Shaping a minibinder against a Treponema tail fiber protein

The target is a tail fiber protein from Treponema, possibly a single domain of it. Its site consists mainly of helices, which display aliphatic side chains alongside a tryptophan and a tyrosine, and of the loop that connects them. The binder is a three-helix protein of 64 residues. Nothing here has been tested at the bench, and all structures and effects on binding are computed predictions.

Target sequence: MGLKSKIDEQLLEVQKNLPSTLNPDDALTNKNWNCVVASIKAIYEALQAAASTPPSIPPIGFLYTRFPGMPLPWEQFTDTAPVEWKNLHEKYPGTFLRLAGGNASAFSGSGSVSYDSGVRGNGGGQIDAMQRHTHSYTYEGSNGVGSTKGVDAQYQWQQENKSSTTGSASGRETEETRPKNITVEMYLFVGQ

Starting binder sequence: MDFLELFSSLFKLAKSPDGRSARRLAERLEDLKEYYEKKGGPEAEELAREISKVIDLLRKIARR

Here is the predicted structure of the unmutated complex.
Amino acid sequence: MGLKSKIDEQLLEVQKNLPSTLNPDDALTNKNWNCVVASIKAIYEALQAAASTPPSIPPIGFLYTRFPGMPLPWEQFTDTAPVEWKNLHEKYPGTFLRLAGGNASAFSGSGSVSYDSGVRGNGGGQIDAMQRHTHSYTYEGSNGVGSTKGVDAQYQWQQENKSSTTGSASGRETEETRPKNITVEMYLFVGQ
Amino acid sequence: MDFLELFSSLFKLAKSPDGRSARRLAERLEDLKEYYEKKGGPEAEELAREISKVIDLLRKIARR
Repeated sequence: MGLKSKIDEQLLEVQKNLPSTLNPDDALTNKNWNCVVASIKAIYEALQAAASTPPSIPPIGFLYTRFPGMPLPWEQFTDTAPVEWKNLHEKYPGTFLRLAGGNASAFSGSGSVSYDSGVRGNGGGQIDAMQRHTHSYTYEGSNGVGSTKGVDAQYQWQQENKSSTTGSASGRETEETRPKNITVEMYLFVGQ
Repeated sequence: MDFLELFSSLFKLAKSPDGRSARRLAERLEDLKEYYEKKGGPEAEELAREISKVIDLLRKIARR
């Protein structure tokens, strides 16, 4: 029989044999007395197993990535306190992690991060951007911007360069370019 | 004292050990131990001894 089953059985006996109004001042019947003593002994055995379990403390620098529905880091590592955890998503809100090198910003050894608009900057972070590009197009028009000469005037045909905005993109559009994603929290164990 | 609530709390601690809860429950059990020590008699003294064993384990869990 496992430890959980023994605990559940003894709690049922407590519920059955020790009414919630029973106080230490009250005269104990033999059944009440036996139930109290048995409960204390069962508690001792349960705690003895628990006391031999190593403390639930991660190493300094442990990174806890919390997905939706997961417990807080101090709920998972029950021998830690909230102050021993650094909240990384509060310090770097809404960022994606990128390996150093290539077009990434230079790693910030100082820990101070600013967000570059270009590639290979020195801020340690980068804001969102779209890759630079152009689109070619053809237009209808005459090759001639003619001039009037002599008796036979040529018609003048001139392309007008006007600017306008295109319609909205088809499909999903919003204020940022982003992949499909899930929001997570991230904590670093720093200890006391 | 509500024995059911106290014992449920102690069993809950055994399933999920935690130093703060262990310390708080040890203090509650010290009060109960002291009561039965003052009450006296062989049965109350036996219970106080069993409670003392539990207190020792709770203190050990609290110091981990």

The first design changes glutamate 43 to asparagine in the binder's third helix, where the glutamate rests against target Trp33. Compared with the starting binder, it produces tighter predicted binding. Asn43 still meets Trp33, while binder Glu46 gains contact with target Val37 and binder Leu47 with target Ile40. A shorter, neutral side chain may let the helix settle closer to this nonpolar surface. This becomes the best design so far.

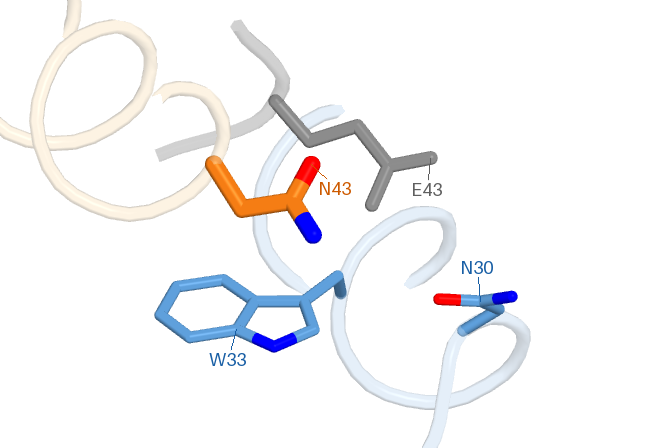
Glutamate 43 to asparagine near target Asn30 and Trp33, with the old side chain gray, the new one orange and target residues blue. Each close-up shows one of several predicted models, with close polar atoms joined by dashes; only those that persist from model to model count as bonds in the text.

The next mutation is lysine 39 to arginine in the second helix, where the lysine only grazes target Asp26. It likely disfavors complex formation. The arginine brushes target Pro24 and Asp26 without forming a salt bridge, and elsewhere binder Asp18 comes near target Asp79. That repulsion may contribute, though the local contacts explain little. Lys39 stays.

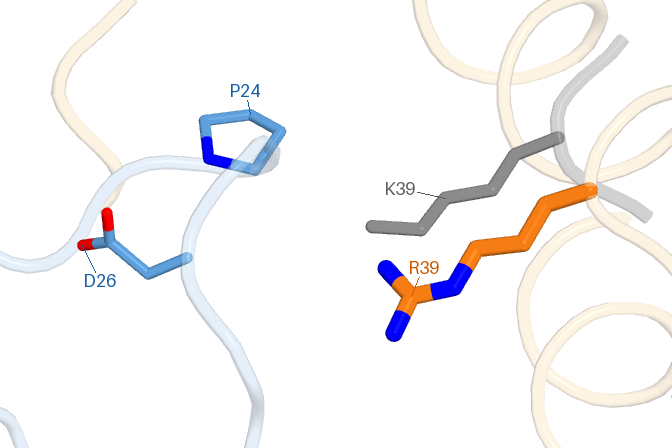
Lysine 39 to arginine, with target Pro24 and Asp26.

The third design combines aspartate 2 to serine, tyrosine 35 to arginine and leucine 57 to valine. Near the binder's N-terminus, Asp2 skims the target loop from Ser20 to Asn23; Tyr35 lies against target Asp25, and Leu57 against target Tyr44, Leu47 and Gln48. The thing to know about this combination is that it is predicted to strengthen the interaction. Ser2 hydrogen-bonds to the backbone of target Ser20, Arg35 forms a salt bridge with Asp25, and Val57 keeps the leucine's partners. The new polar pairings plausibly outweigh the contacts lost elsewhere, although no single mutation can be credited. All three are carried forward, with Asn43, in the new best design so far.

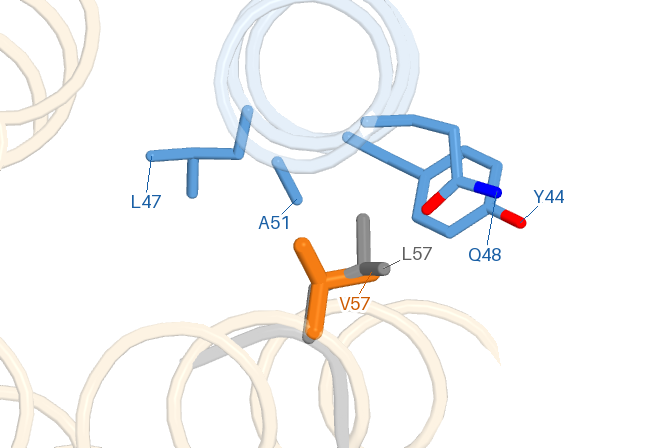
Leucine 57 to valine, with target Tyr44, Leu47, Gln48 and Ala51.

Next come phenylalanine 7 to isoleucine, alanine 14 to leucine and tyrosine 36 to leucine. In the first helix, Phe7 sits among target Leu18, Val36, Ser39, Ile40 and Ile43, and Ala14 faces target Ala46 and Leu47. Tyr36 hydrogen-bonds to the backbone of target Pro24 and leans on Trp33. If the binder takes on these mutations, its engagement will likely be impaired. Ile7 reaches only target Val14 and Ser39, and Leu36 loses the hydrogen bond. Leu14 adds target Ile43, but binder Phe11 loses part of its packing. A less completely filled hydrophobic surface is a reasonable explanation, and the set is dropped.

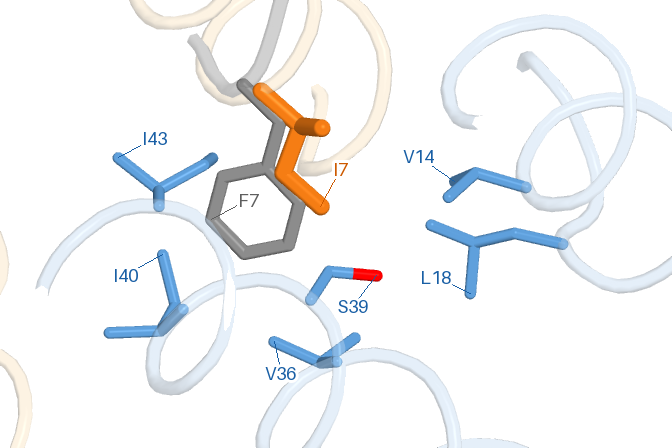
Phenylalanine 7 to isoleucine, with target Val14, Leu18, Val36, Ser39, Ile40 and Ile43.

Lysine 39 to arginine then returns, in a background where the lysine has no stable target contact. Set against the best design so far, the variant is essentially indistinguishable in predicted binding. Arginine again only brushes target Pro24 and Asp26. It helps in neither background, perhaps because it never pairs firmly with the aspartate, and is not retained.

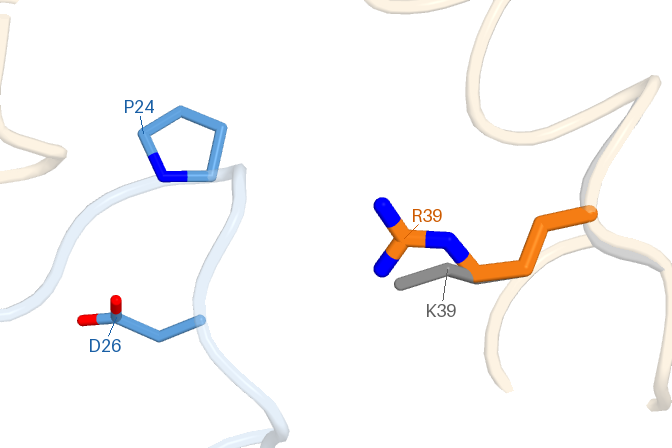
Lysine 39 to arginine, beside target Pro24 and Asp26.

The sixth design joins phenylalanine 11 to valine, glutamate 50 to serine and lysine 53 to tryptophan. Phe11 is surrounded by target Ile7, Gln10, Leu11, Val14, Ala42, Ile43 and Ala46; Glu50 touches target Ile40 and Lys41, and Lys53 target Tyr44. Compared with the best design so far, these mutations produce far looser predicted binding. Val11 retains only Ile7 and Ile43, Ser50 loses Lys41, and Trp53 finds no partner beyond Tyr44. Removing a large ring from between the target helices is the likeliest cause, though it is not tested alone. None is kept.

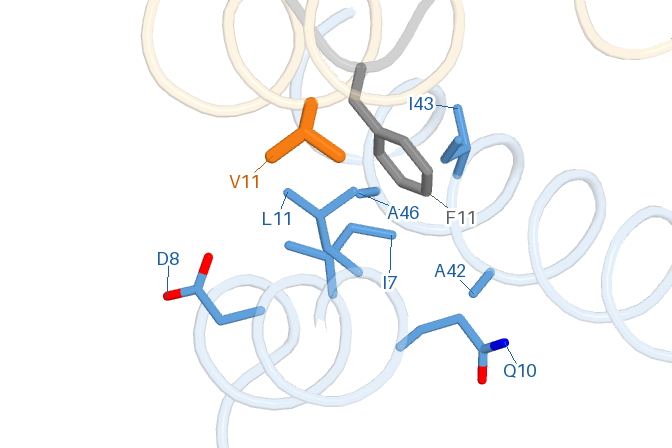
Phenylalanine 11 to valine, with target Ile7, Asp8, Gln10, Leu11, Ala42, Ile43 and Ala46.

Serine 9 to alanine alters a position in the binder's first helix that has no lasting target contact. It likely leaves complex formation unaffected. The alanine is equally disengaged, so its preference for helices seems to bring no benefit at the interface. Ser9 remains.

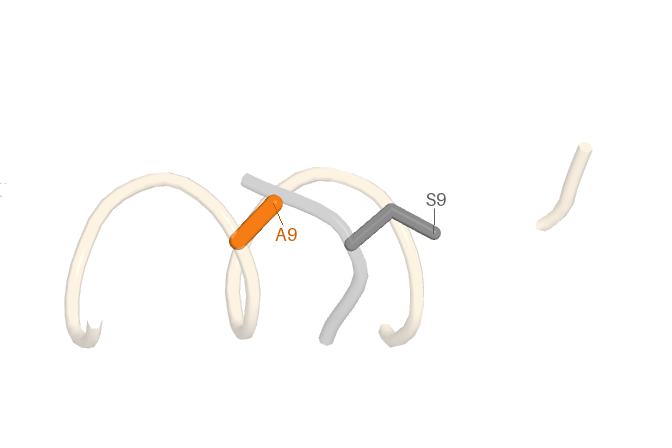
Serine 9 to alanine, with no target residue near enough to draw.

Another design makes leucine 4 to tyrosine, proline 17 to arginine and isoleucine 61 to tryptophan. Leu4 contacts target Gln15, Leu18 and Ser20, Pro17 in a binder loop grazes target Ala50, and Ile61 meets target Ala51. The point to note is that this set is predicted to weaken the interaction. Tyr4 hydrogen-bonds to Gln15 but loses Leu18, Arg17 bonds to the backbone of target Thr53, and Trp61 spreads over target Leu47, Ala50 and Ala51. However, binder Leu13 and Val57 both lose target Leu47. The bulkier residues may displace existing packing, and they are discarded.

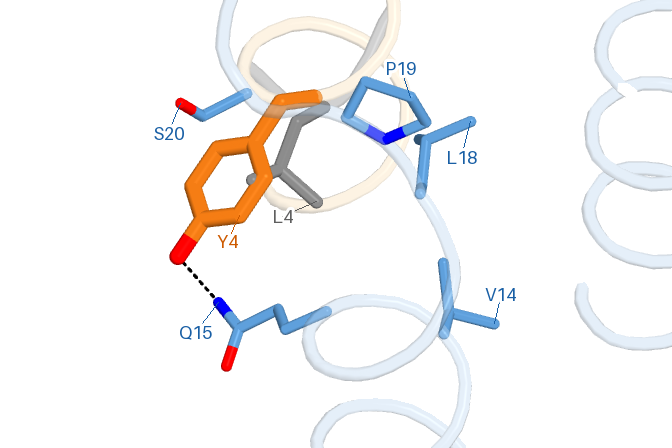
Leucine 4 to tyrosine, with target Val14, Gln15, Leu18, Pro19 and Ser20.

The ninth design carries phenylalanine 3 to tyrosine, lysine 15 to alanine and valine 54 to alanine. Phe3 shares a backbone hydrogen bond with target Leu22 and nestles against Leu22, Asn23, Pro24, Leu28 and Val36. Lys15 forms a salt bridge with target Asp8, and Val54 covers target Ile40, Ile43 and Tyr44. With these mutations, engagement will likely be impaired. Tyr3 shifts toward target Leu18 and Pro19 and loses the backbone bond, Ala15 has no steady partner, and Ala54 hardly reaches the target. Any of these losses could be responsible, and the original residues stay.

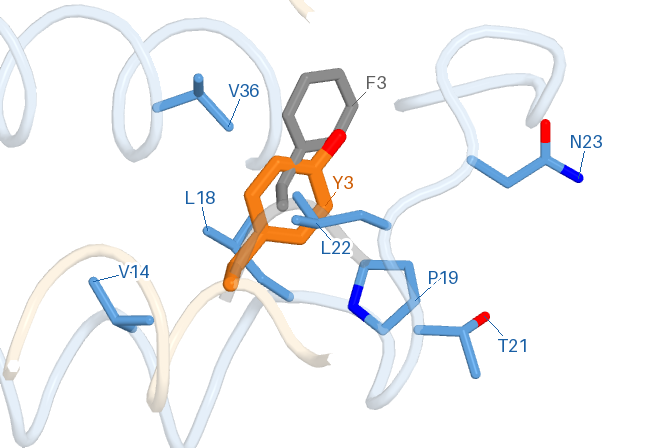
Phenylalanine 3 to tyrosine, with target Val14, Leu18, Pro19, Thr21, Leu22, Asn23 and Val36.

Tyrosine 36 to lysine, alanine 44 to threonine and glutamate 50 to glutamine follow. Tyr36 links target Pro24 and Trp33, Ala44 lightly touches Trp33, and Glu50 lies on target Ile40 and Lys41. Measured against the best design so far only by computation, the variant's binding is inferior. Lys36 preserves the bond to Pro24 but leaves Trp33, Thr44 makes no steady contact, and Gln50 loses Ile40. Binder Leu47 also releases target Val36 and Val37. Poorer coverage around Trp33, and a missing negative charge beside Lys41, may both matter. The set is not adopted.

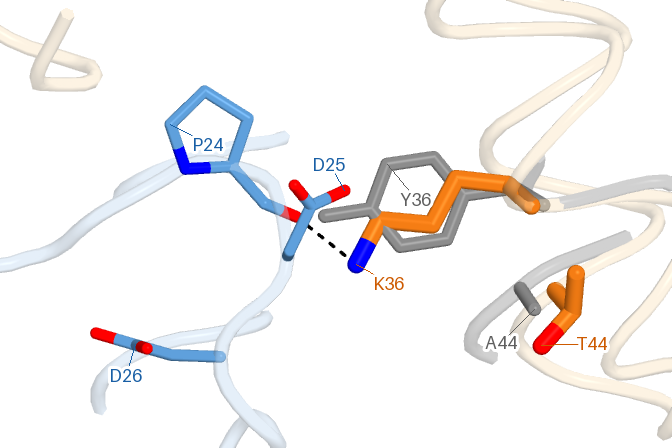
Tyrosine 36 to lysine and alanine 44 to threonine, with the old binder laid onto the new pose and target Pro24, Asp25 and Asp26 shown.

Leucine 47 to lysine changes a third-helix binder residue that packs against target Trp33, Val36, Val37 and Ile40. Relative to the best design so far, it produces looser predicted binding. Lys47 keeps only Trp33, and binder Phe11 loses target Leu11, Val14 and Ala46. A charged side chain probably suits this nonpolar patch poorly, with effects reaching the first helix. The leucine is retained.

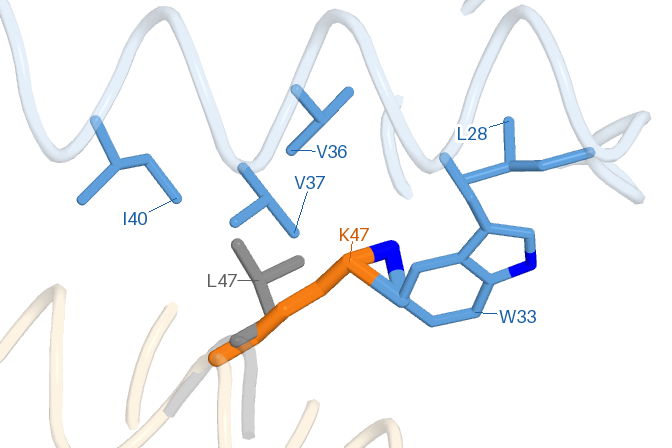
Leucine 47 to lysine, with target Leu28, Trp33, Val36, Val37 and Ile40.

Aspartate 31 to arginine reverses a charge in the binder's second helix, at a position without stable target contact. It likely has no real effect on complex formation. The arginine also finds no partner, which presumably explains the tolerance. Asp31 stays.

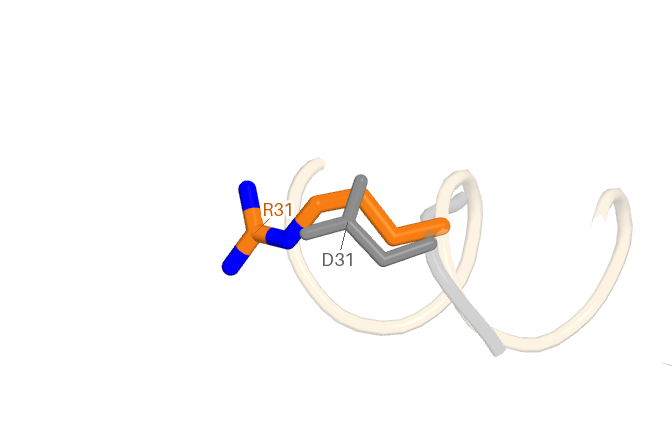
Aspartate 31 to arginine, with no target residue within drawing range.

Phenylalanine 7 to tyrosine adds a hydroxyl to the binder ring lying among target Leu18, Val36, Ser39, Ile40 and Ile43. What matters about this mutation is that it is predicted to weaken the interaction greatly. Tyr7 loses Val36 and Ile40, as isoleucine did, and binder Phe3 slides along the target loop, leaving Asn23 and Pro24 and moving its backbone bond from Leu22 to Ser20. The pocket appears to need a full aromatic ring with no polar tip. Phe7 is kept.

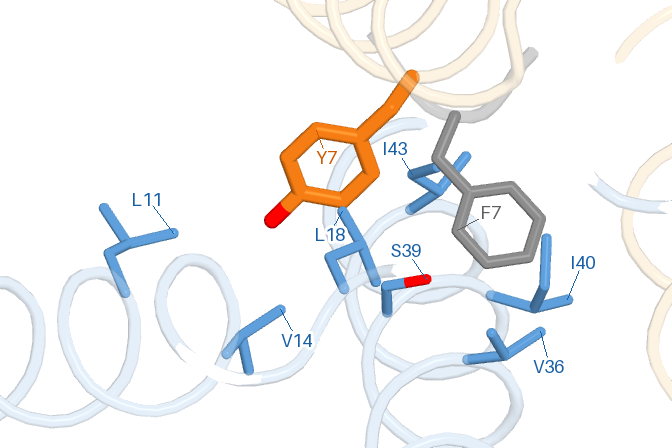
Phenylalanine 7 to tyrosine, with target Leu11, Val14, Leu18, Val36, Ser39, Ile40 and Ile43.

A further design brings serine 2 to asparagine, leucine 10 to phenylalanine and leucine 32 to isoleucine. Ser2 bonds to the backbone of target Ser20, Leu10 touches target Ile43, and Leu32 rests on target Pro24. If the binder takes these on, its engagement will likely suffer. Asn2 and Phe10 keep the same partners, but Ile32 only skims Pro24; binder Phe3 loses target Leu28, and binder Leu47 loses target Ile40. These small packing losses may add up, though their source is unresolved. The mutations are set aside.

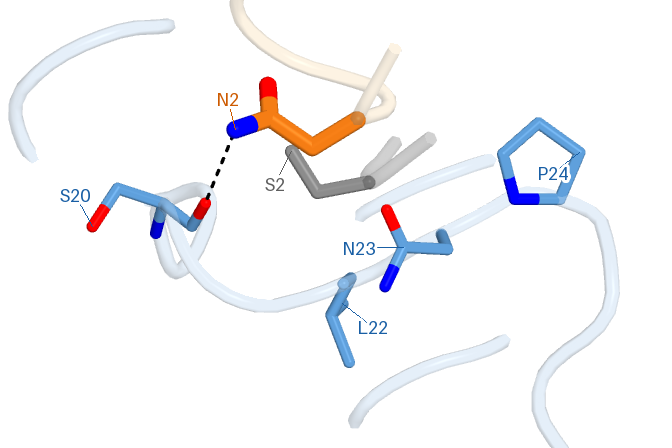
Serine 2 to asparagine, with target Ser20, Leu22, Asn23 and Pro24.

Lysine 53 to valine replaces a third-helix side chain that lies along target Tyr44. Set against the best design so far, the variant shows much the same predicted binding. Val53 still meets Tyr44, although binder Leu47 loses target Ile40 and binder Val54 loses target Ile43. The contact with Tyr44 seems not to require a charge. Lys53 remains.

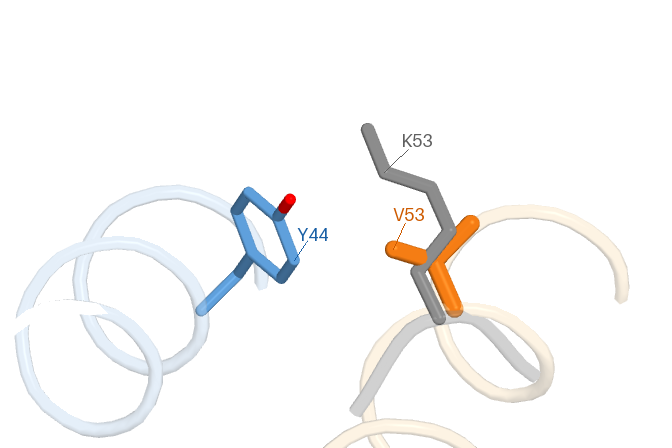
Lysine 53 to valine, with target Tyr44.

Leucine 32 to tyrosine concerns the second-helix residue resting on target Pro24. Compared with the best design so far, it produces looser predicted binding. Tyr32 also rests on Pro24, so the contacts do not explain the difference. Leu32 is kept.

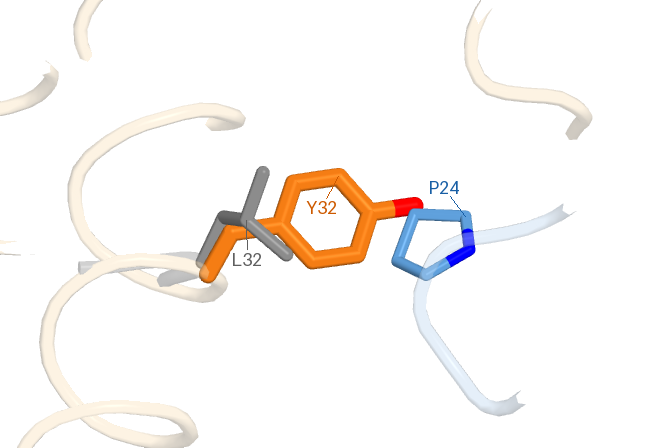
Leucine 32 to tyrosine, with target Pro24.

The best design overall is therefore the third, carrying aspartate 2 to serine, tyrosine 35 to arginine, glutamate 43 to asparagine and leucine 57 to valine. It is predicted to bind far better than the starting binder, and its interface is modelled with confidence.

Final binder sequence: MSFLELFSSLFKLAKSPDGRSARRLAERLEDLKERYEKKGGPNAEELAREISKVIDVLRKIARR

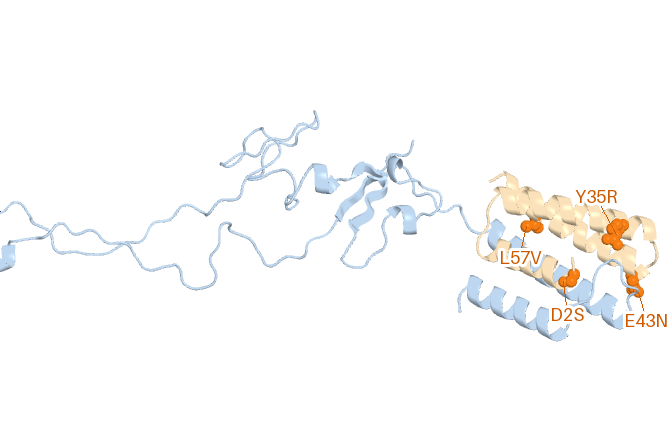
The whole final complex, with the target pale blue, the binder pale orange and side chains that differ from the start as orange spheres.

The predictions favor a binder that fills the target's nonpolar surface closely. Phenylalanine at binder position 7 and leucine at 47 have the most direct support, with leucine also preferred at 32. Combined mutations suggest keeping Phe3 against the target loop, Phe11 between the target helices, Tyr36 beside target Pro24 and Trp33, and Val54 over target Ile40 and Ile43. Around this core, the predictions favor neutral asparagine at 43 near target Trp33 and, on evidence from grouped changes, Ser2 at the target backbone, Arg35 opposite target Asp25, Lys15 opposite target Asp8 and Glu50 beside target Lys41. Binder positions 9, 31 and 53 tolerate the substitutions tried, while arginine at 39 offers nothing. The changes to avoid are shrinking the central aromatic residues, putting a hydroxyl or a charge into the hydrophobic core, and adding bulk at the rim at the expense of existing packing.